The target is a phage tail terminator family protein from Eubacteriales, possibly a single domain of it.

Target sequence: MLNDILNAVTVRLNELFGENYTIYTDKAGQEFQKPCFFVRISETSERPTIGRRYFRRTGIAIQYFPIEKSSREENQVLDILMEGMESVALENGRQLSGTNRKSGAEEGILTFYVNYDQFIVKEKEEAPMEELEMKGGIV

Starting minibinder sequence: SNPNLTPKEFIMLVKEVLEEAPDDLELLKQVLKVIDDYGLTEKEAKKYRKKVEKAIKEEEAKQ

Predicted starting complex, target first:
């Protein structure tokens, strides 16, 4: 689930950087308290492999918003991200390996990219929904 | 329910990849990068990592 991965990334960022860094996943109508990270899904894709198994790629972008822009500080943050996002733990304790870690700048903002990839199985959709409206006495 | 594969299901996928798509370099590399995420025993992980690495080397040698 995409939100499970977002949560795992948020928890990992908190472990790496601590309380002094606010972590946001939603930009809507908010003032950002700096320093902070904004975390979003940058890519989602699936490709079939064999049978009902798919390779799902979840791309994550982490933007860093400092109080004052500093190349030295940005390099330190990037070093921590490169090492620290090598894997994350889902809520159920399962590890996801981070791949294709890279950095860049989006509109001058330091942005770190990482993929969390999974092989998944998709089951057949359940039988068509029963007609609930036609059953008398259904609560 | 968990859409991710169990250890046995992942091993089955790896075997099928090696048999049916040994020339899919991207897929082989993707298997290798996430092989530690599926709870394989140390023996299982070593066995299948070695097989996938061999398939990658053989496919790269065809360049």
């Amino acid at each position: 689930m995409l939100n499970d991965i977002l949560n795992a990334v948020t928890v990992r960022l908190n472990e790496l950087f601590g309380e002094n860094y606010t972590i946001y996943t939603d930009k809507a109508g908010q003032e950002f308290q700096k320093p902070c990270f904004f975390v979003r899904i940058s890519e989602t894709s699936e490709r079939p492999t064999i049978g009902r198994r798919y390779f799902r790629r979840t791309g994550i972008a982490i933007q860093y918003f400092p109080i004052e822009k500093s190349s030295r500080e940005e390099n330190q943050v990037l070093d921590i991200l490169m090492e620290g996002m090598e894997s994350v733990a889902l809520e159920n304790g399962r590890q996801l390996s981070g791949t294709n870690r890279k950095s860049g700048a989006e509109e001058g903002i330091l942005t770190f990219y990482v993929n969390y990839d999974q092989f998944i199985v998709k089951e057949k959709e359940e039988a068509p929904m029963e007609e609930l409206e036609m059953k008398g006495g259904i609560v | 329910s968990n859409p991710n594969l169990t250890p046995k299901e992942f091993i089955m996928l790896v075997k099928e990849v090696l048999e049916e798509a040994p020339d899919d370099l991207e897929l082989l590399k993707q298997v290798l990068k996430v092989i530690d995420d599926y709870g394989l025993t140390e023996k299982e992980a070593k066995k299948y990592r070695k097989k996938v690495e061999k398939a990658i080397k053989e496919e790269e040698a065809k360049q």

Nothing here was measured: all structures and binding effects are computational predictions.

With V34->R, the binder is predicted to bind the target far less avidly than the starting design. The valine, in helix 2, rests against target D117 and F119. Arginine keeps those contacts and adds a salt bridge to D117 and a hydrogen bond to T99, but approaches the like charge of target R57, while binder D24 loses its salt bridge to target R47. A compact nonpolar side chain seems to suit this spot better.

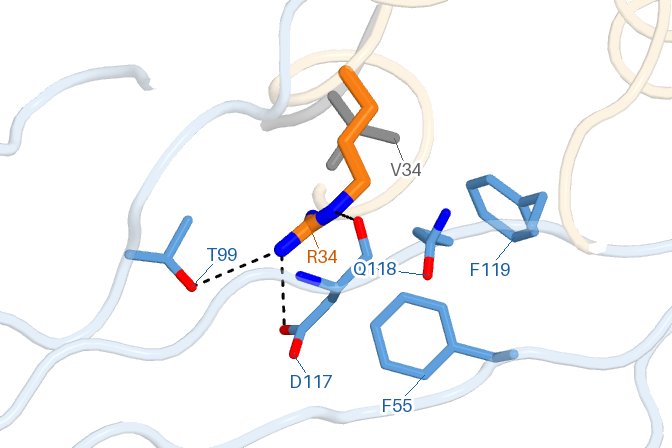
V34->R near target T99, D117 and F119, with the old side chain gray, the new one orange and target residues blue. Only one of the repeated predictions is pictured each time, with dashes for its possible hydrogen bonds; only those that persist from model to model count as bonds in the text.

The N4->I variant is predicted to enhance affinity, and it becomes the running best. In the binder's N-terminal loop, asparagine lies against target R94 and hydrogen-bonds to Q118. Isoleucine gives up that bond and leans on both residues, probably using the nonpolar stretches of their side chains. Binder P3 and Y38 also settle against target V121 and F119, respectively.

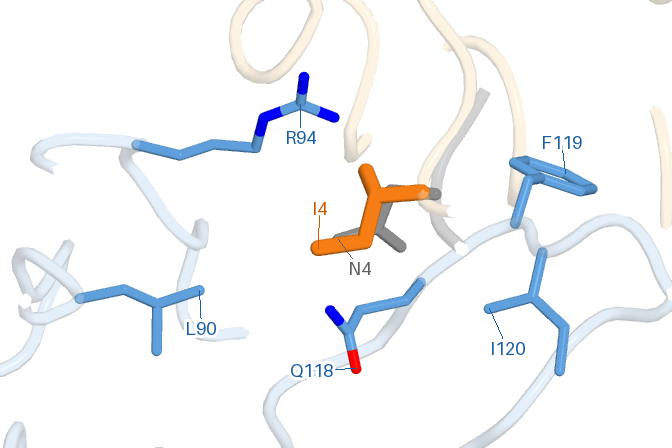
N4->I with target R94, Q118, F119 and I120.

Changing D37->N makes the modelled hold on the target much looser. This helix 2 aspartate lies along target Q95, L96 and S97, hydrogen-bonding to Q95 and to both the side chain and backbone of S97. Asparagine loses the bonds to Q95 and the S97 backbone. It is nearly the same size, so the network probably depends on having a carboxylate to accept hydrogen bonds.

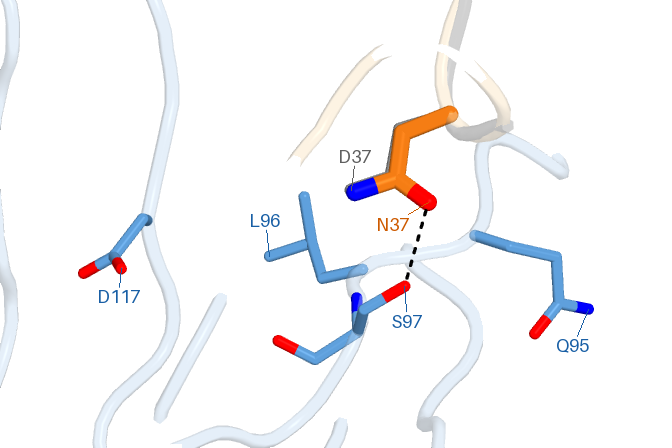
D37->N with target Q95, L96 and S97.

With D24->E, the binder is expected to bind far less avidly than the running best. The aspartate, in the loop between helices 1 and 2, forms a salt bridge with target R47. Glutamate keeps the charge but loses the bridge, only grazing R52 and R53. Binder P3 and L5 also lose contacts with target V121 and I120, so the disturbance extends well beyond this loop.

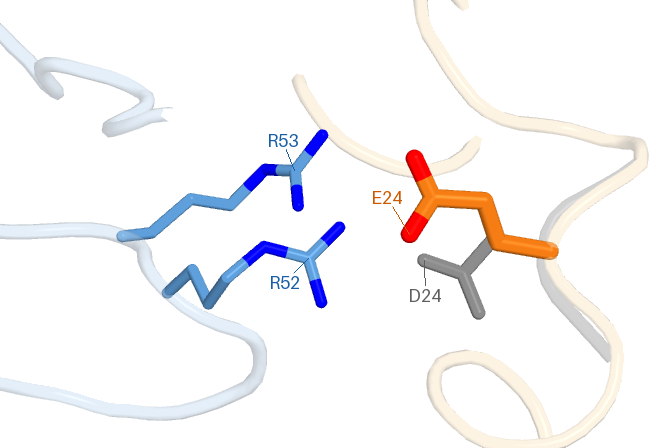
D24->E with target R52 and R53, the old binder laid onto the new pose.

For the complex, E9->Y is a strongly affinity-reducing change in the prediction. The glutamate in helix 1 has no steady contact with the target, yet with tyrosine there the binder cannot be placed reliably. The contacts do not explain this result.

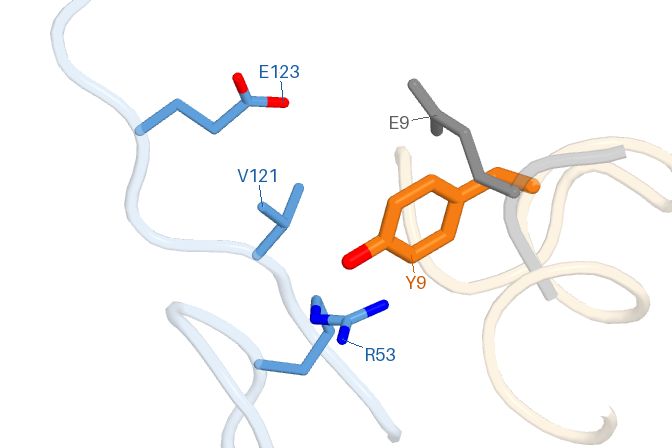
E9->Y with target R53, V121 and E123, the variant laid onto the earlier design's pose.

After L27->E, the computed hold is much looser. The leucine in helix 2 sits against target T49 and F119. Glutamate instead forms a salt bridge with R53, and the binder adopts a different pose. A carboxylate is probably too costly to bury on that largely nonpolar patch, and the new ion pair does not compensate.

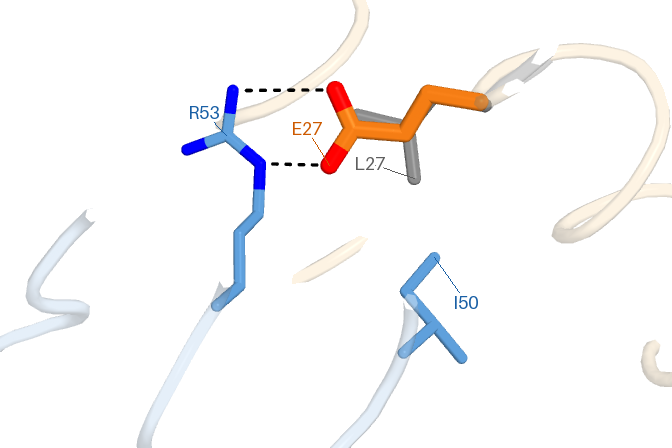
L27->E with target I50 and R53, the old binder laid onto the new pose.

With L13->D, the binder is predicted to bind far less avidly. This helix 1 leucine contacts target R53 and F119, and aspartate leaves no dependable model of the complex. The nearby arginine might seem to invite an acid, but the position apparently needs nonpolar bulk against the phenyl ring and the arginine's aliphatic stem.

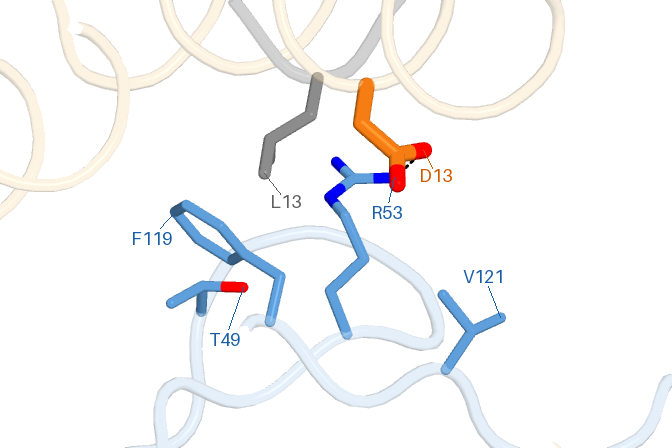
L13->D with target T49, R53, F119 and V121.

The P3->Y variant is about affinity-neutral in the model, so proline stays. Both residues touch target V121 and make a backbone-to-backbone hydrogen bond with it, which needs no particular side chain. Tyrosine also reaches target E123, and binder S1 gains a backbone bond to that residue, but extending the contact along this loop brings no clear benefit.

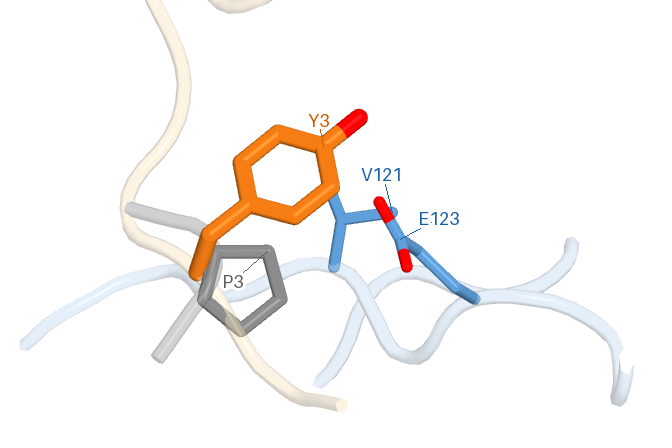
P3->Y with target V121 and E123.

Changing F10->W leaves the predicted hold neither appreciably tighter nor looser. Either ring in this helix 1 position lies against target F119. With tryptophan, binder Q30 also touches F119 and hydrogen-bonds to target R47. There is evidently room for a larger aromatic, but the running best keeps phenylalanine.

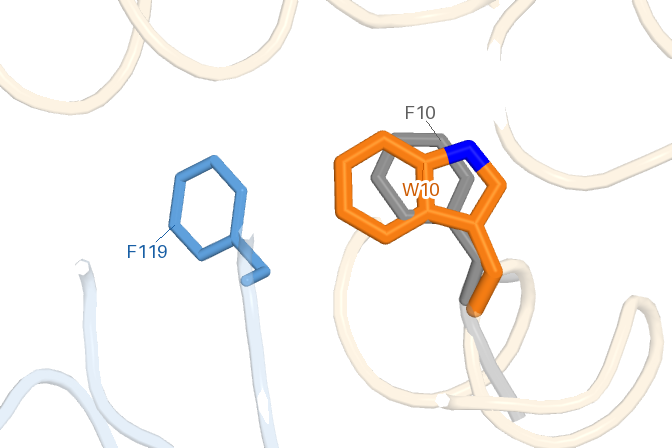
F10->W with target F119.

With V34->P, the binder is expected to bind far less avidly. Valine's contacts with target D117 and F119 give way to an uncertain placement of the whole binder. Proline lacks a backbone NH and probably distorts helix 2 where it meets the target. Like the arginine variant, this argues for a modest hydrophobic residue that the helix can accommodate.

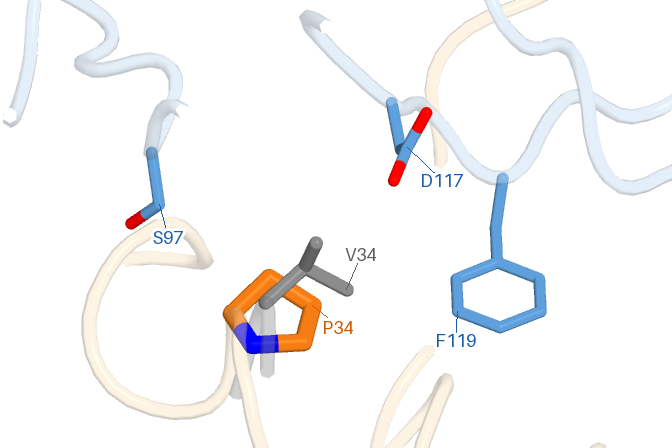
V34->P with target S97, D117 and F119.

For the complex, A21->R is computed to be roughly affinity-neutral and is not kept. The loop alanine makes no lasting target contact. Arginine reaches I50 and hydrogen-bonds to the backbone of T49, but it also comes near the positive charge of target R47, and binder V17 loses touch with I50. The gains and losses plausibly cancel.

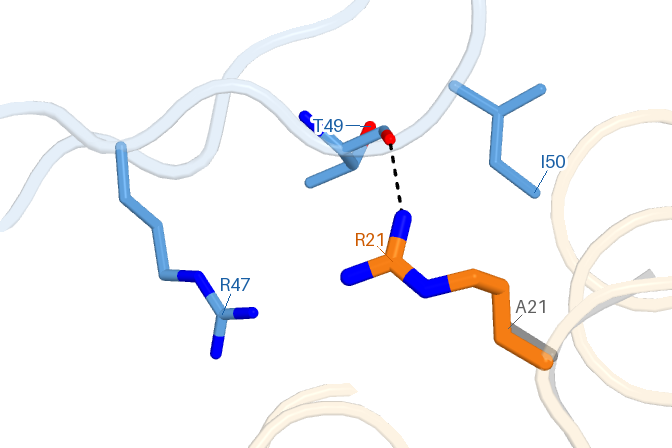
A21->R with target R47, T49 and I50.

After D37->W, the modelled hold is much looser. Tryptophan lies against target S87, Q95 and S97 and retains a hydrogen bond to S97, but loses aspartate's bonds to Q95 and the S97 backbone. Binder V34 comes away from target D117, while binder L5 gains a backbone bond to F119. A broad ring appears to be a poor substitute for well-placed hydrogen bonds here.

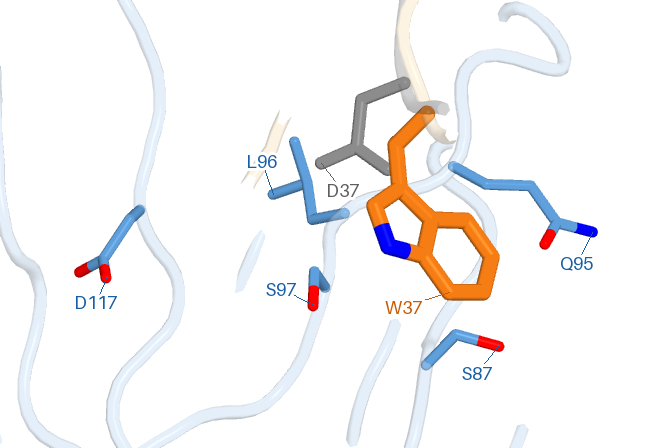
D37->W with target S87, Q95, L96 and S97.

With D37->E, the binder is predicted to bind far less avidly. Glutamate preserves the charge and the hydrogen bonds to the side chain and backbone of target S97, but loses the bond to Q95 and fits less closely against S97. Together with the asparagine result, this suggests that the site requires aspartate's length as well as its carboxylate.

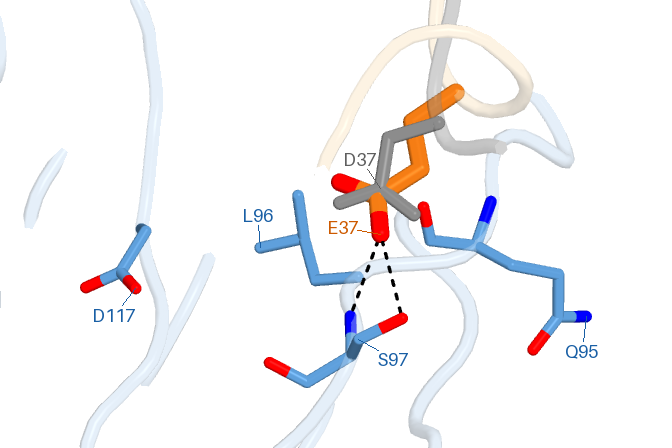
D37->E with target Q95, L96 and S97.

The F10->V variant sharply reduces predicted affinity. Phenylalanine reaches target F119, whereas valine yields no trustworthy binding arrangement. Since tryptophan is tolerated, size or aromatic character probably matters, either for covering F119 or for supporting the binder's own fold.

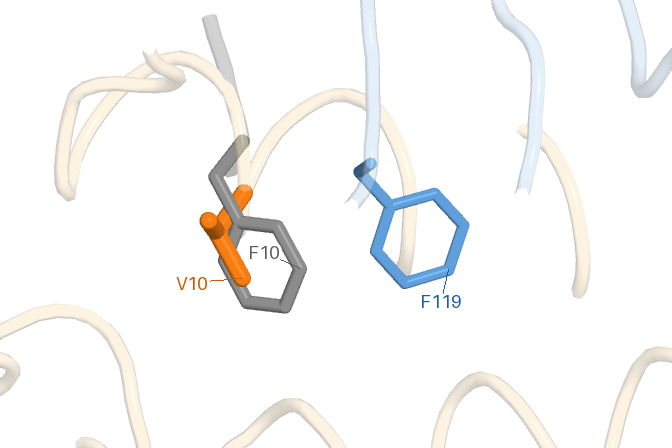
F10->V with target F119.

Changing D24->L makes the computed hold much looser. Leucine cannot replace aspartate's salt bridge to target R47, and the binder's position becomes uncertain. Glutamate also fares badly here, so charge alone is not the explanation. The short carboxylate may help shape the loop leading into helix 2 as well as meeting R47.

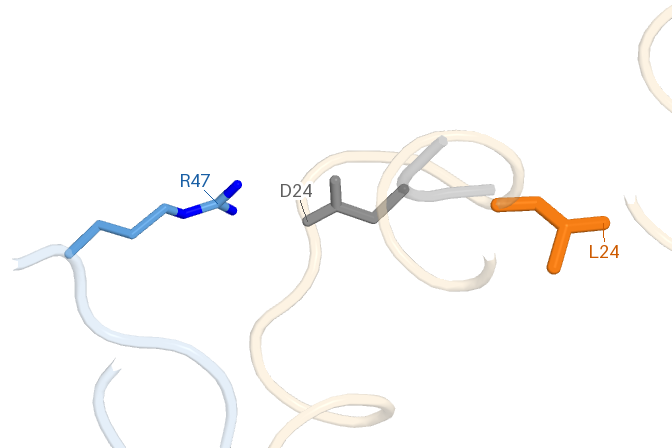
D24->L with target R47, the variant laid onto the earlier design's pose.

With D36->N, the binder may well bind much as before, according to the model, and aspartate stays. Both side chains merely brush target Q95 from helix 2. The same swap is very costly next door at position 37, presumably because that aspartate is engaged in hydrogen bonds with the target and this one is peripheral.

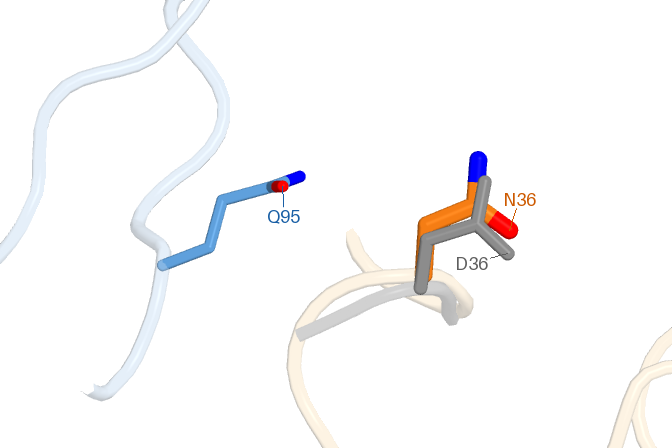
D36->N with target Q95.

The L13->F variant is predicted to enhance affinity, and it becomes the running best, with I4 carried along. Phenylalanine keeps leucine's contacts with target R53 and F119 and extends to T49. Binder Q30 gains a hydrogen bond to target R47, while binder F10 and E16 lose contact with F119 and I50, respectively. The larger ring probably fills this patch more completely, consistent with aspartate's poor showing here.

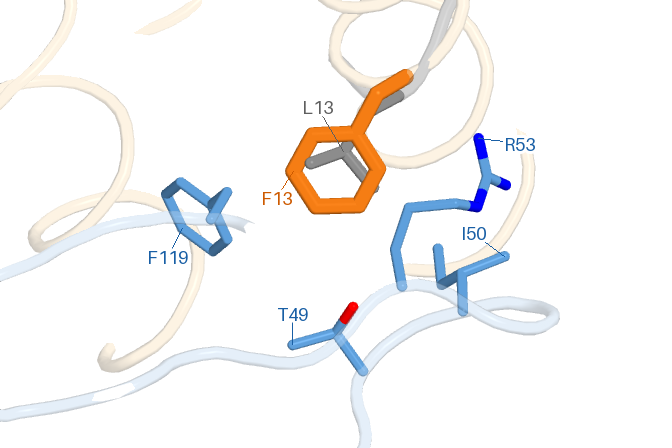
L13->F with target T49, I50, R53 and F119.

After K33->E, the predicted hold is about the same as that of the new running best, which keeps lysine. Both residues lie against target T99 from helix 2, and glutamate also comes near the like charge of D117. Reversing the charge has little effect, suggesting that this contact relies mainly on the side chain's aliphatic part.

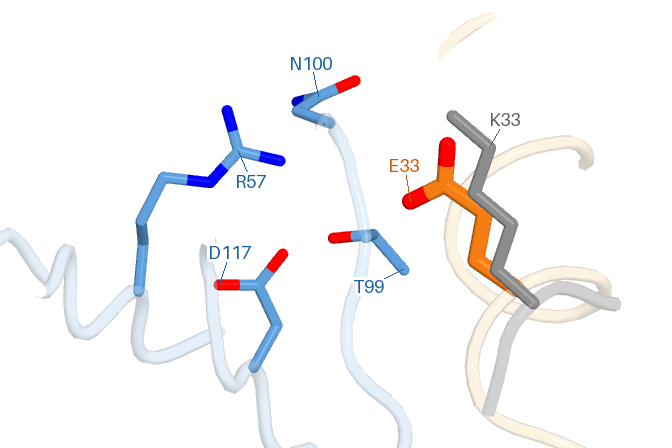
K33->E with target R57, T99, N100 and D117.

With D37->S, the binder is expected to bind far less avidly. Aspartate's contacts with target Q95, L96 and S97 all disappear, leaving only a hydrogen bond from the serine's backbone to R94. Serine is polar, but presumably too short to span the site that the carboxylate occupies.

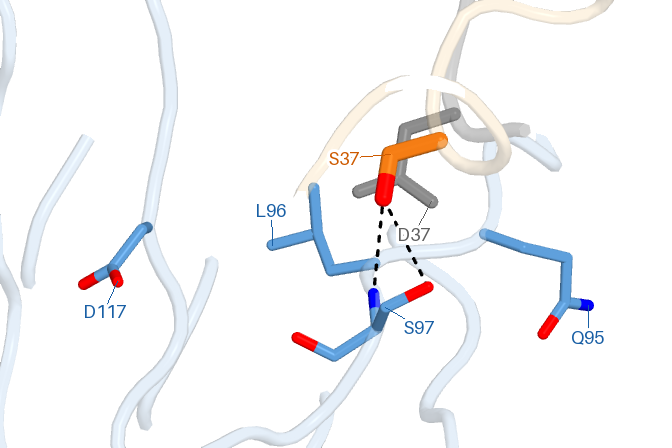
D37->S with target Q95, L96 and S97.

The best design overall combines N4->I and L13->F. It is predicted to bind far better than the starting design, with a confidently modelled interface.

Final sequence: SNPILTPKEFIMFVKEVLEEAPDDLELLKQVLKVIDDYGLTEKEAKKYRKKVEKAIKEEEAKQ

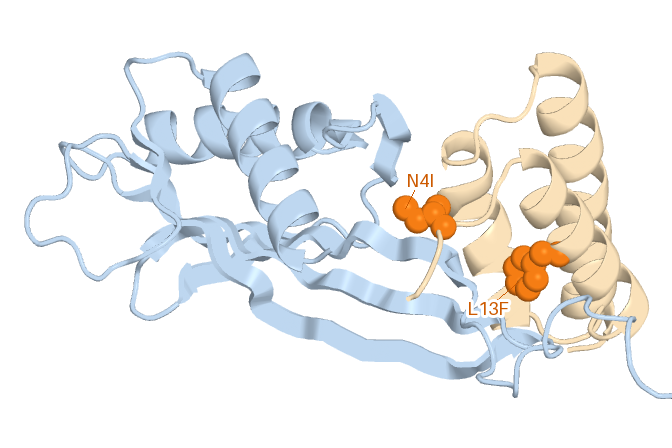
The final complex, with the target pale blue, the binder pale orange and the side chains that differ from the start as orange spheres.

The predictions favor a binder that surrounds target F119 with nonpolar side chains, supplied here by L5, F13, L27, V31, V34 and Y38. Position 13 does best with an aromatic ring that also reaches target T49 and R53, position 27 prefers leucine to an acid, and position 34 suits a compact hydrophobe. In the N-terminal loop, isoleucine at position 4 is favored against target R94, while position 3 holds V121 through its backbone and accepts proline or tyrosine.

The clearest polar preference is for aspartate at binder position 37, bonding to target Q95 and S97, where asparagine, glutamate, tryptophan and serine all fall far short. The models also favor keeping binder D24 and a large aromatic at position 10, although neither makes a steady target contact in the final complex and their value may be partly structural. Binder positions 21, 33 and 36 tolerate the changes tried, without gain.

The changes to avoid, on these predictions, are putting charges into the nonpolar patch, placing proline within helix 2 and altering the length or chemistry of the key aspartates. A new salt bridge does not guarantee an improvement, and E9->Y shows that even a position with no steady contact may not be free to change.